Side-chain substitutions in a minibinder against a MobA/VirD2-like nuclease domain

The surface covered by the binder was largely helical, a stretch of aromatic and aliphatic side chains bordered by charged ones. It belonged to a MobA/VirD2-like nuclease domain-containing protein from Lachnospiraceae. All structures and binding outcomes described here were computed rather than measured.

Target sequence: MERVVIRIPDGTYENYNAVDNVIAYILRLDNIRLVGGYGIILTNAKDIIRQFYKVKYYYGKTDGKQIRHYIFSVEKTLYFSPWQVKELGYLLGLYFGNEHQVVFAVHDDSRHLHIHMGINTVAYTNGAYRAYWEIEGLRAYAEKCVDLLTDRVWFGKEMNLGSLKVW

Starting binder, 65 residues: MPFPLYFFPEPANLLRMALRLYELLKEAKERGDDSPLEGFNGMTPKEAKQYFIMLLDMFFKRIRR

Predicted starting complex, target first:
């Protein structure tokens, strides 16, 4: 039973304005409190687009797929708040963020909470081009991230119960 | 020649440590092993749970205002 469903939206990611279109879409709700990322300064859509392009120009790599776009849909049975989904967004983003710039935003479509995530296909660490991450590995990682957040709550209860019984 | 990042390397290290520690805690639980964890200065699984919570709290507190 998957607690996070992963999709790649249909679209063209190879044209010269793919970064613009994807990041504008991710940040369309204009709620900075539910935005996160790696390797960027969290300002606004136009500036974050510029930050993605600066890495590409620095390494001279502007061909191929420009940005990878993932949507992570969080099952309602988890009862995660938007803030917990933002925490999940940072955990999921770290799958890419050690080497690649990441921007994500939490979206609420009244049925589910979603994480929309954009990843620069050019690594900031060395300029390596990567446009694809295996979905099976990402899915397994996402399940571990949910376990981690759930277990954090449980571990906290264990520690508090041990303390509270005395004081 | 890495691209010069101005932000986020240090906070990401906290989360990487928490993830690594979480994996070790899961492995120890599966083996029923209360021996000190490798690479965490001799912490037992019980001590490591407290440190894990602290690392996550430090990270998420830093990304909130």

In the starting model, the binder's N-terminal loop lay against target Y58, Y59 and Y124. Its two helices covered target Y90, L91, L94, L148 and F155, with salt bridges to E87 and E158 at the edges. Each trial made substitutions in the binder, always starting from the best design so far.

The first trial, E23->L, scored far below the starting design. Binder E23, in helix 1, had only grazed target K144, yet with leucine the binder could not be placed reliably. A negative charge near that lysine may have mattered more than the slight contact suggested.

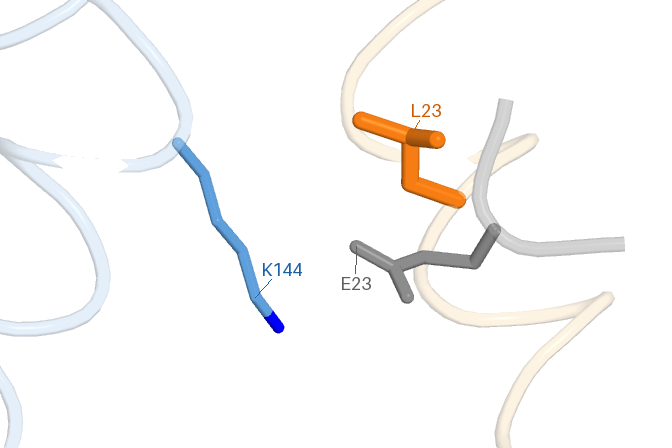
E23->L near target K144, with the old side chain in gray, the new one in orange and target residues in blue. Throughout, dashed lines are the polar contacts of just the one model drawn; the text goes by what most predictions agree on, which may be fewer bonds.

R16->Y / R64->T ranked lower than the starting design. In helix 1, tyrosine kept the arginine's contacts with target L94 and N98 but lost its hydrogen bond to N98. Near the C-terminus, threonine touched target W83 and gave up the salt bridge to E87. Either polar loss could have been responsible.

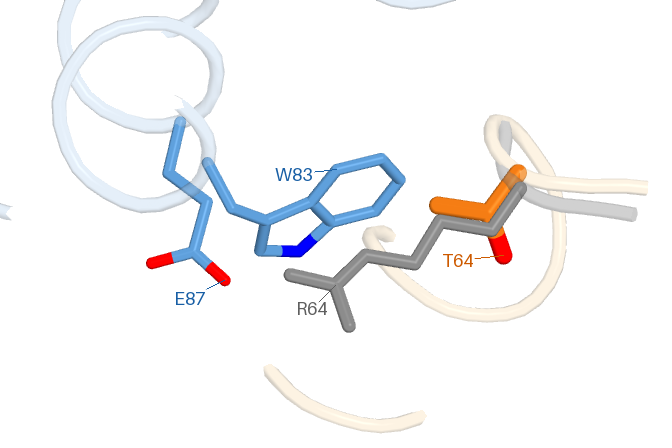
R64->T with target W83 and E87.

F7->V was predicted to be neutral. Neither side chain at this loop position held a steady contact with the target. Binder K29 and K49 picked up contacts with target W167, to no net benefit, and F7 was retained.

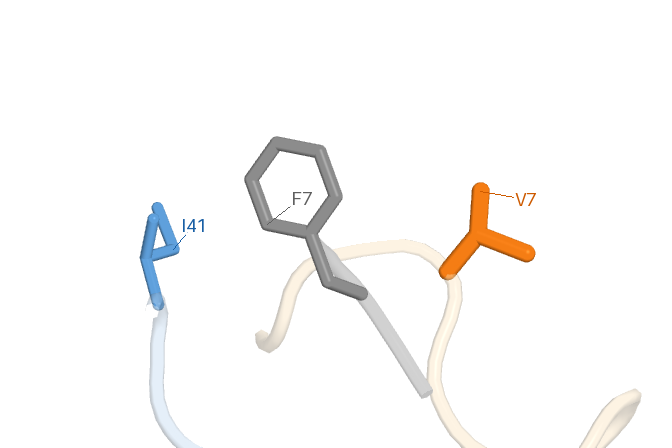
F7->V with target I41.

E23->T / F52->L / L56->M was strongly disfavored by the calculation, and the model gave no dependable binding mode. In helix 2, F52 and L56 had both rested against target L148 and R152, and F52 also against F155. Their replacement could not be judged separately from the renewed loss of charge at position 23.

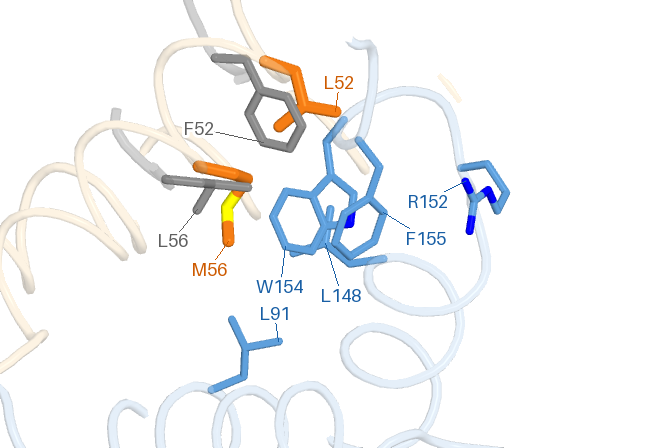
L56->M and F52->L with target L91, L148, R152, W154 and F155.

E23->Y / I53->R / F60->A also scored far below the starting design, with the binder's position uncertain. Besides removing the acid, it put a charge where I53 had met target F155 and cut away the ring that had covered target E87. Any of these could have done the damage.

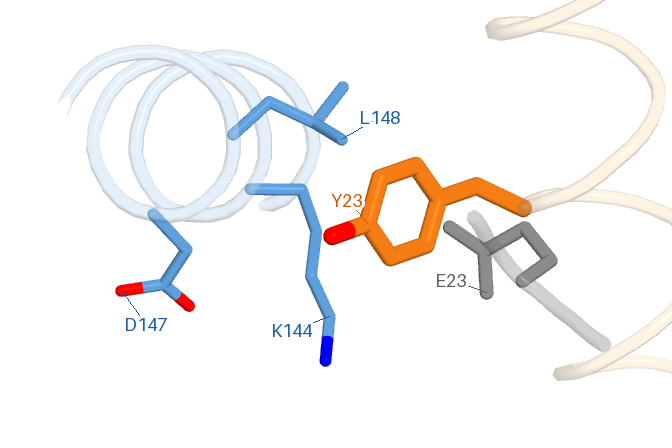
E23->Y with target K144, D147 and L148.

F7->M / F52->L / F60->L underperformed badly in silico and yielded no reliable complex, although E23 was intact. Since position 7 had tolerated valine, suspicion fell on the two helix 2 rings, whose broad faces leucine may have been too small to replace.

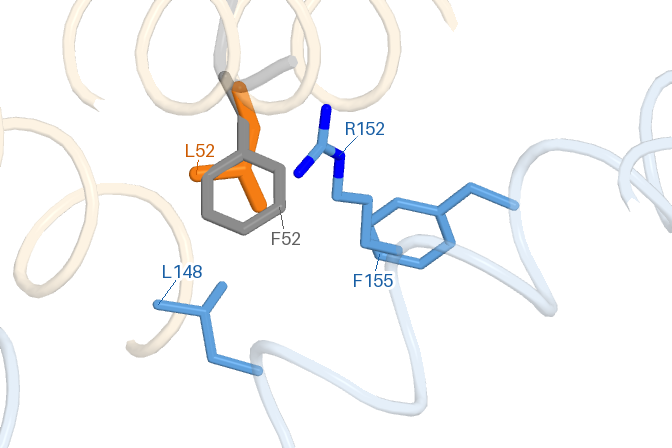
F52->L with target L148, R152 and F155.

E23->D ranked higher than the starting design. Aspartate formed a salt bridge with target K144, and neighboring binder Y22 also came into contact with that lysine. The shorter side chain apparently kept the charge that leucine, threonine and tyrosine lacked while positioning it better than glutamate. This became the best design so far.

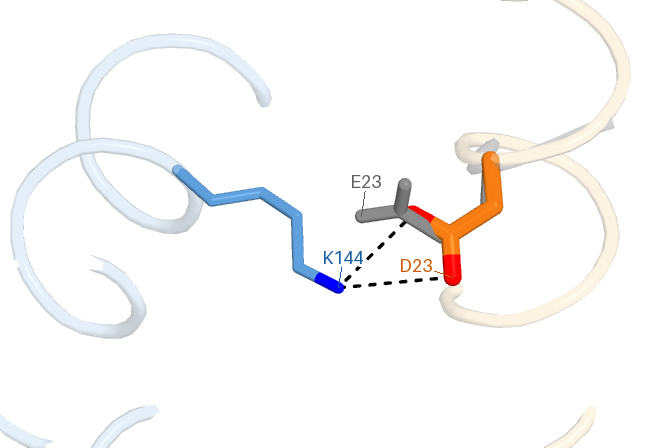
E23->D with target K144.

L15->M scored below the D23 design. Methionine met target L91 and L94 as leucine had, but farther along helix 1, L19 lost target L91 and Y22 lost its hydrogen bond to the backbone of target D147. The longer, unbranched side chain may have altered how the helix was seated.

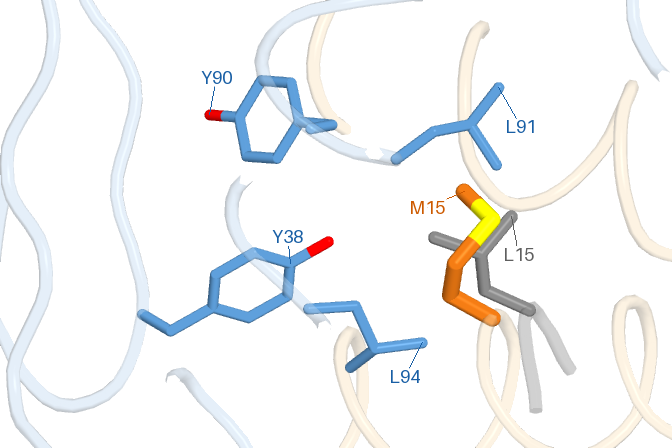
L15->M with target Y38, Y90, L91 and L94.

F3->L / K49->M / R65->S was predicted to be deleterious. In the N-terminal loop, F3 had nestled among target K54, V55, Y58 and Y124, whereas leucine reached only Y58. In helix 2, M49 still touched target F155 but could not pair with E158. Position 65 made no lasting contact either way, leaving the other two as likelier causes.

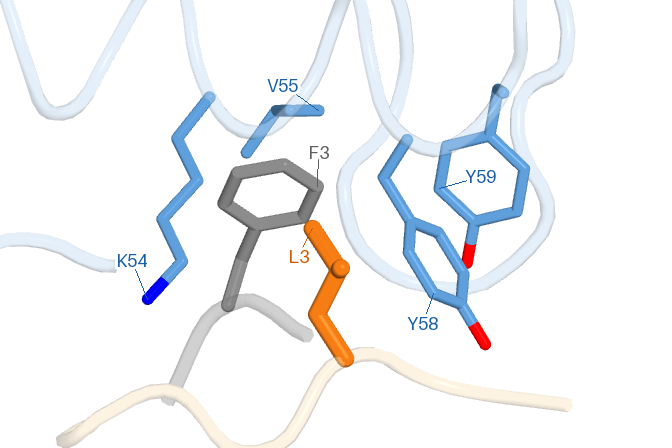
F3->L with target K54, V55, Y58 and Y59, the earlier binder superimposed on the new pose.

L15->A / Y22->I / K49->H ranked far lower than the best design so far, and no credible placement emerged. Alanine removed bulk facing target L91 and L94, isoleucine lacked the hydroxyl for hydrogen bonding to D151, and histidine was a poor stand-in for lysine opposite E158. Their individual costs were unresolved.

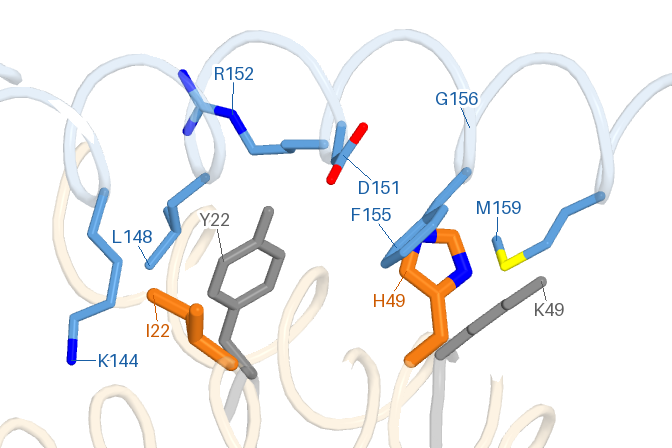
Y22->I and K49->H, laid onto the earlier design's pose, with target K144, L148, D151, R152, F155, G156 and M159.

L25->S was disfavored by the calculation. This helix 1 leucine had merely brushed target F155, and serine made no steady contact. Other contacts rearranged, with some gains, but binder K49 lost its salt bridge to target E158 and F52 lost target R152. Leucine may have helped hold the two helices in register.

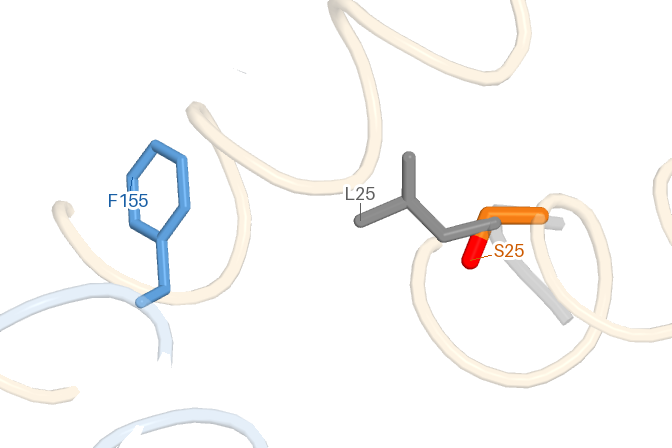
L25->S with target F155.

L15->M / Y22->F / I53->W scored far below the best design so far and left the binding mode undefined. M15 had already been unfavorable alone. In addition, F22 could not hydrogen bond to target D151, and tryptophan may have crowded the space beside target F155 and M159.

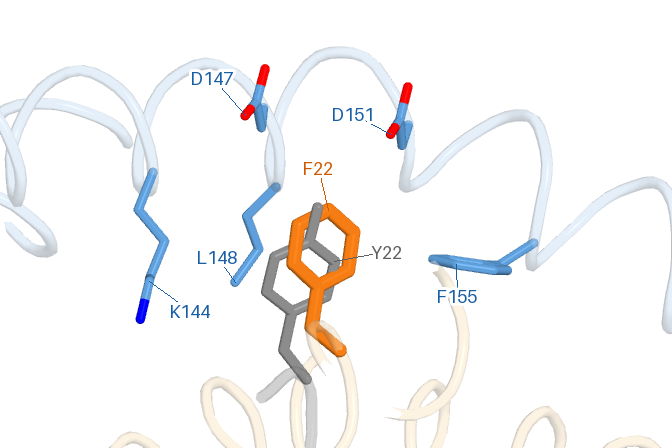
Y22->F with target K144, D147, L148, D151 and F155.

P2->E / F3->Y / K49->M underperformed in silico. P2 had lightly touched target Y58, and after the change neither E2 nor Y3 engaged the target steadily. M49 touched target F155 and M159 but again lacked the salt bridge to E158. As in the earlier trial with M49, the loop and the charge pair suffered together, so neither could be singled out.

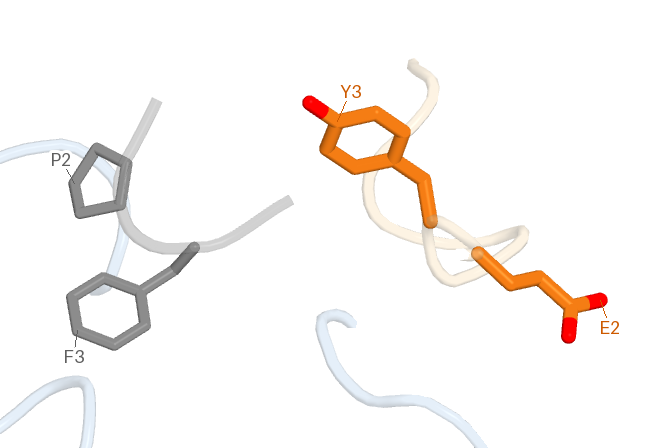
F3->Y and P2->E, with the earlier binder superimposed on the new pose and no target residue near enough to draw.

K29->M / I63->V ranked far higher than the D23 design and replaced it as the best design so far. In helix 1, K29 had lacked a steady partner, whereas methionine lay against target F155, a good match for a flexible nonpolar chain. At the end of helix 2, valine kept isoleucine's contact with target Y90, added Y38, and hydrogen bonded to Y90 through its backbone. The pose shifted, bringing binder L25 onto F155 and breaking the hydrogen bond from binder R16 to target N98. The credit could not be divided between the substitutions.

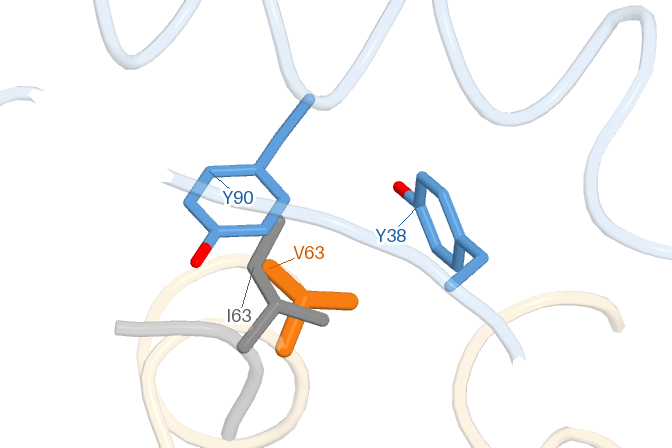
I63->V with target Y38 and Y90, the earlier binder superimposed on the new pose.

L19->I / Y22->H / L56->M was predicted to be beneficial, and all three were carried forward. Histidine kept tyrosine's hydrogen bond to target D151 and added one to K144, plausibly because its ring can both donate and accept. I19 held target L148 but no longer touched K144. M56 kept L148 and exchanged R152 for the nonpolar L91. Methionine at 56, earlier part of a poorly ranked set, was thus acceptable in this context, though its own contribution was unknown.

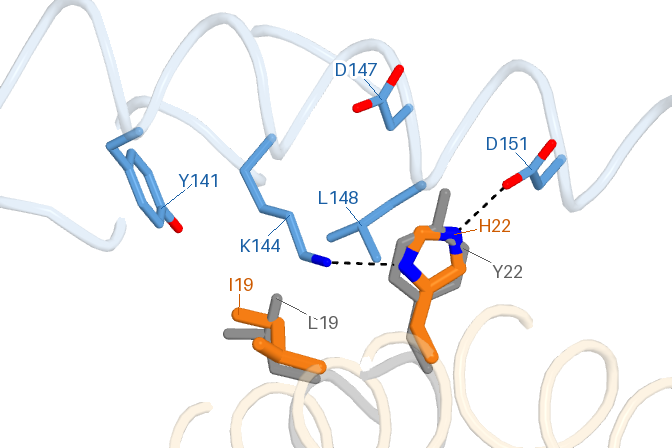
Y22->H and L19->I with target Y141, K144, D147, L148 and D151.

I53->V scored about level with the best design so far and was not adopted. Valine met target R152, F155 and M159 just as isoleucine had, suggesting that the extra carbon added little.

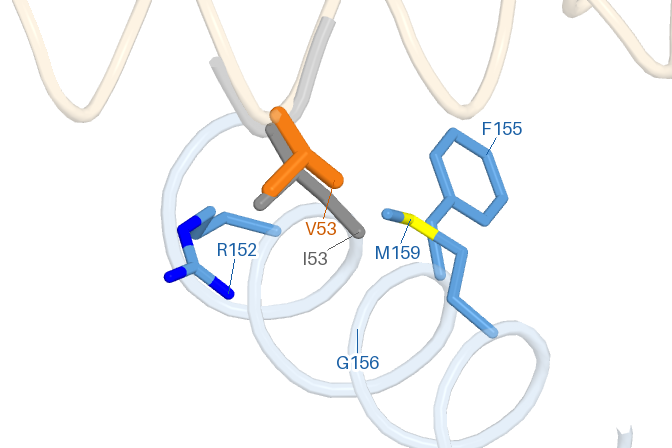
I53->V with target R152, F155, G156 and M159.

F52->Q was strongly disfavored by the calculation. Phenylalanine had lain among target L148, D151, R152 and F155, while glutamine only skimmed L148 and D151. Binder H22 lost its hydrogen bond to target K144, and L25 lost target F155. New contacts, including a salt bridge from binder K49 to target D151, did not compensate. This single substitution implied that the ring supported the surrounding interface, consistent with both trials containing L52.

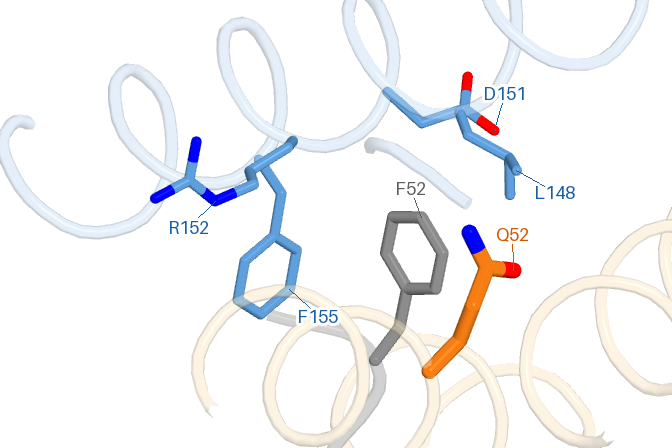
F52->Q with target L148, D151, R152 and F155.

P2->Y ranked about the same as the best design so far, and proline stayed. Tyrosine gave up the contact with target T125, binder M1 lost its backbone hydrogen bond to target Y59, and F3 lost target K54 and V55. The contacts did not explain why this cost so little.

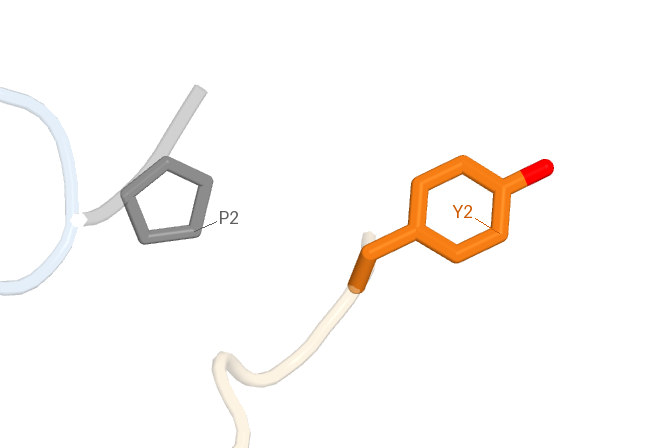
P2->Y, with the earlier binder superimposed on the new pose and no target residue near enough to draw.

R16->A was predicted to be neutral and was not kept. By this stage the arginine had no steady contact with the target, and alanine made none either, so there was apparently little to lose.

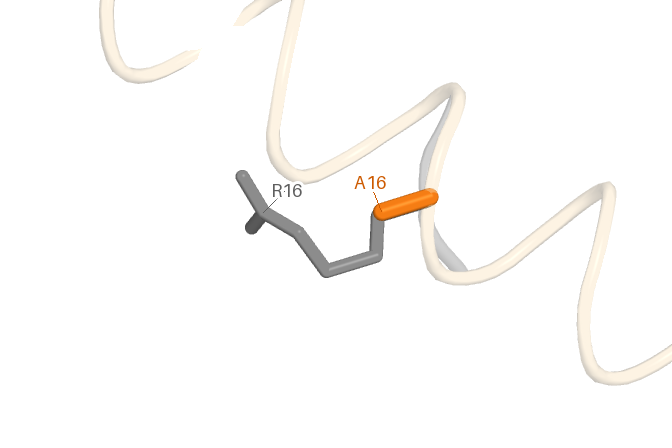
R16->A, with no target residue near enough to draw.

The best design overall carried L19->I / Y22->H / E23->D / K29->M / L56->M / I63->V. It ranked far higher than the starting design, and its interface was predicted with confidence.

Final binder: MPFPLYFFPEPANLLRMAIRLHDLLKEAMERGDDSPLEGFNGMTPKEAKQYFIMLMDMFFKRVRR

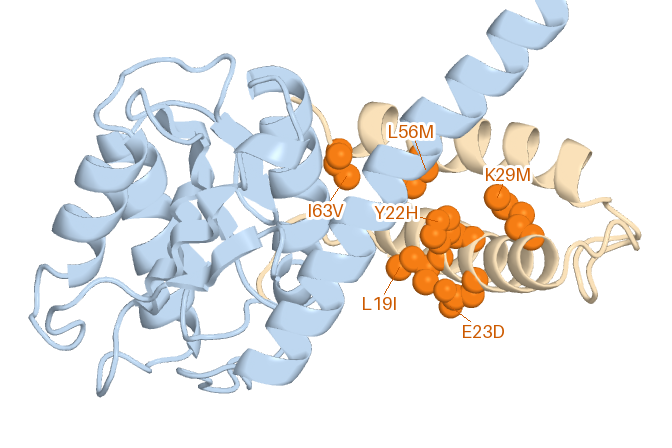
The final complex, with the target in pale blue, the binder in pale orange and side chains differing from the start as orange spheres.

For this target, the predictions favored a nonpolar core edged by matched polar groups. The clearest preferences, each isolated by a single substitution, were phenylalanine at binder position 52 against target L148, R152 and F155, aspartate at 23 opposite K144, leucine at 15 against L91 and L94, and leucine at 25 near F155. Position 53 accepted either isoleucine or valine.

Favored only in combination were M29 against target F155 with V63 against Y38 and Y90, and H22 hydrogen bonding to K144 and D151 with nonpolar I19 and M56 beside L148. Combined substitutions also argued, less firmly, for keeping the rings of binder F3 and F60 and the salt bridges from binder K49 and R64 to target E158 and E87. Positions 2, 7 and 16 each tolerated a replacement in the setting tested. The predictions weighed most clearly against an uncharged residue at 23, loss of the ring at 52, a small polar residue at 25 and methionine at 15.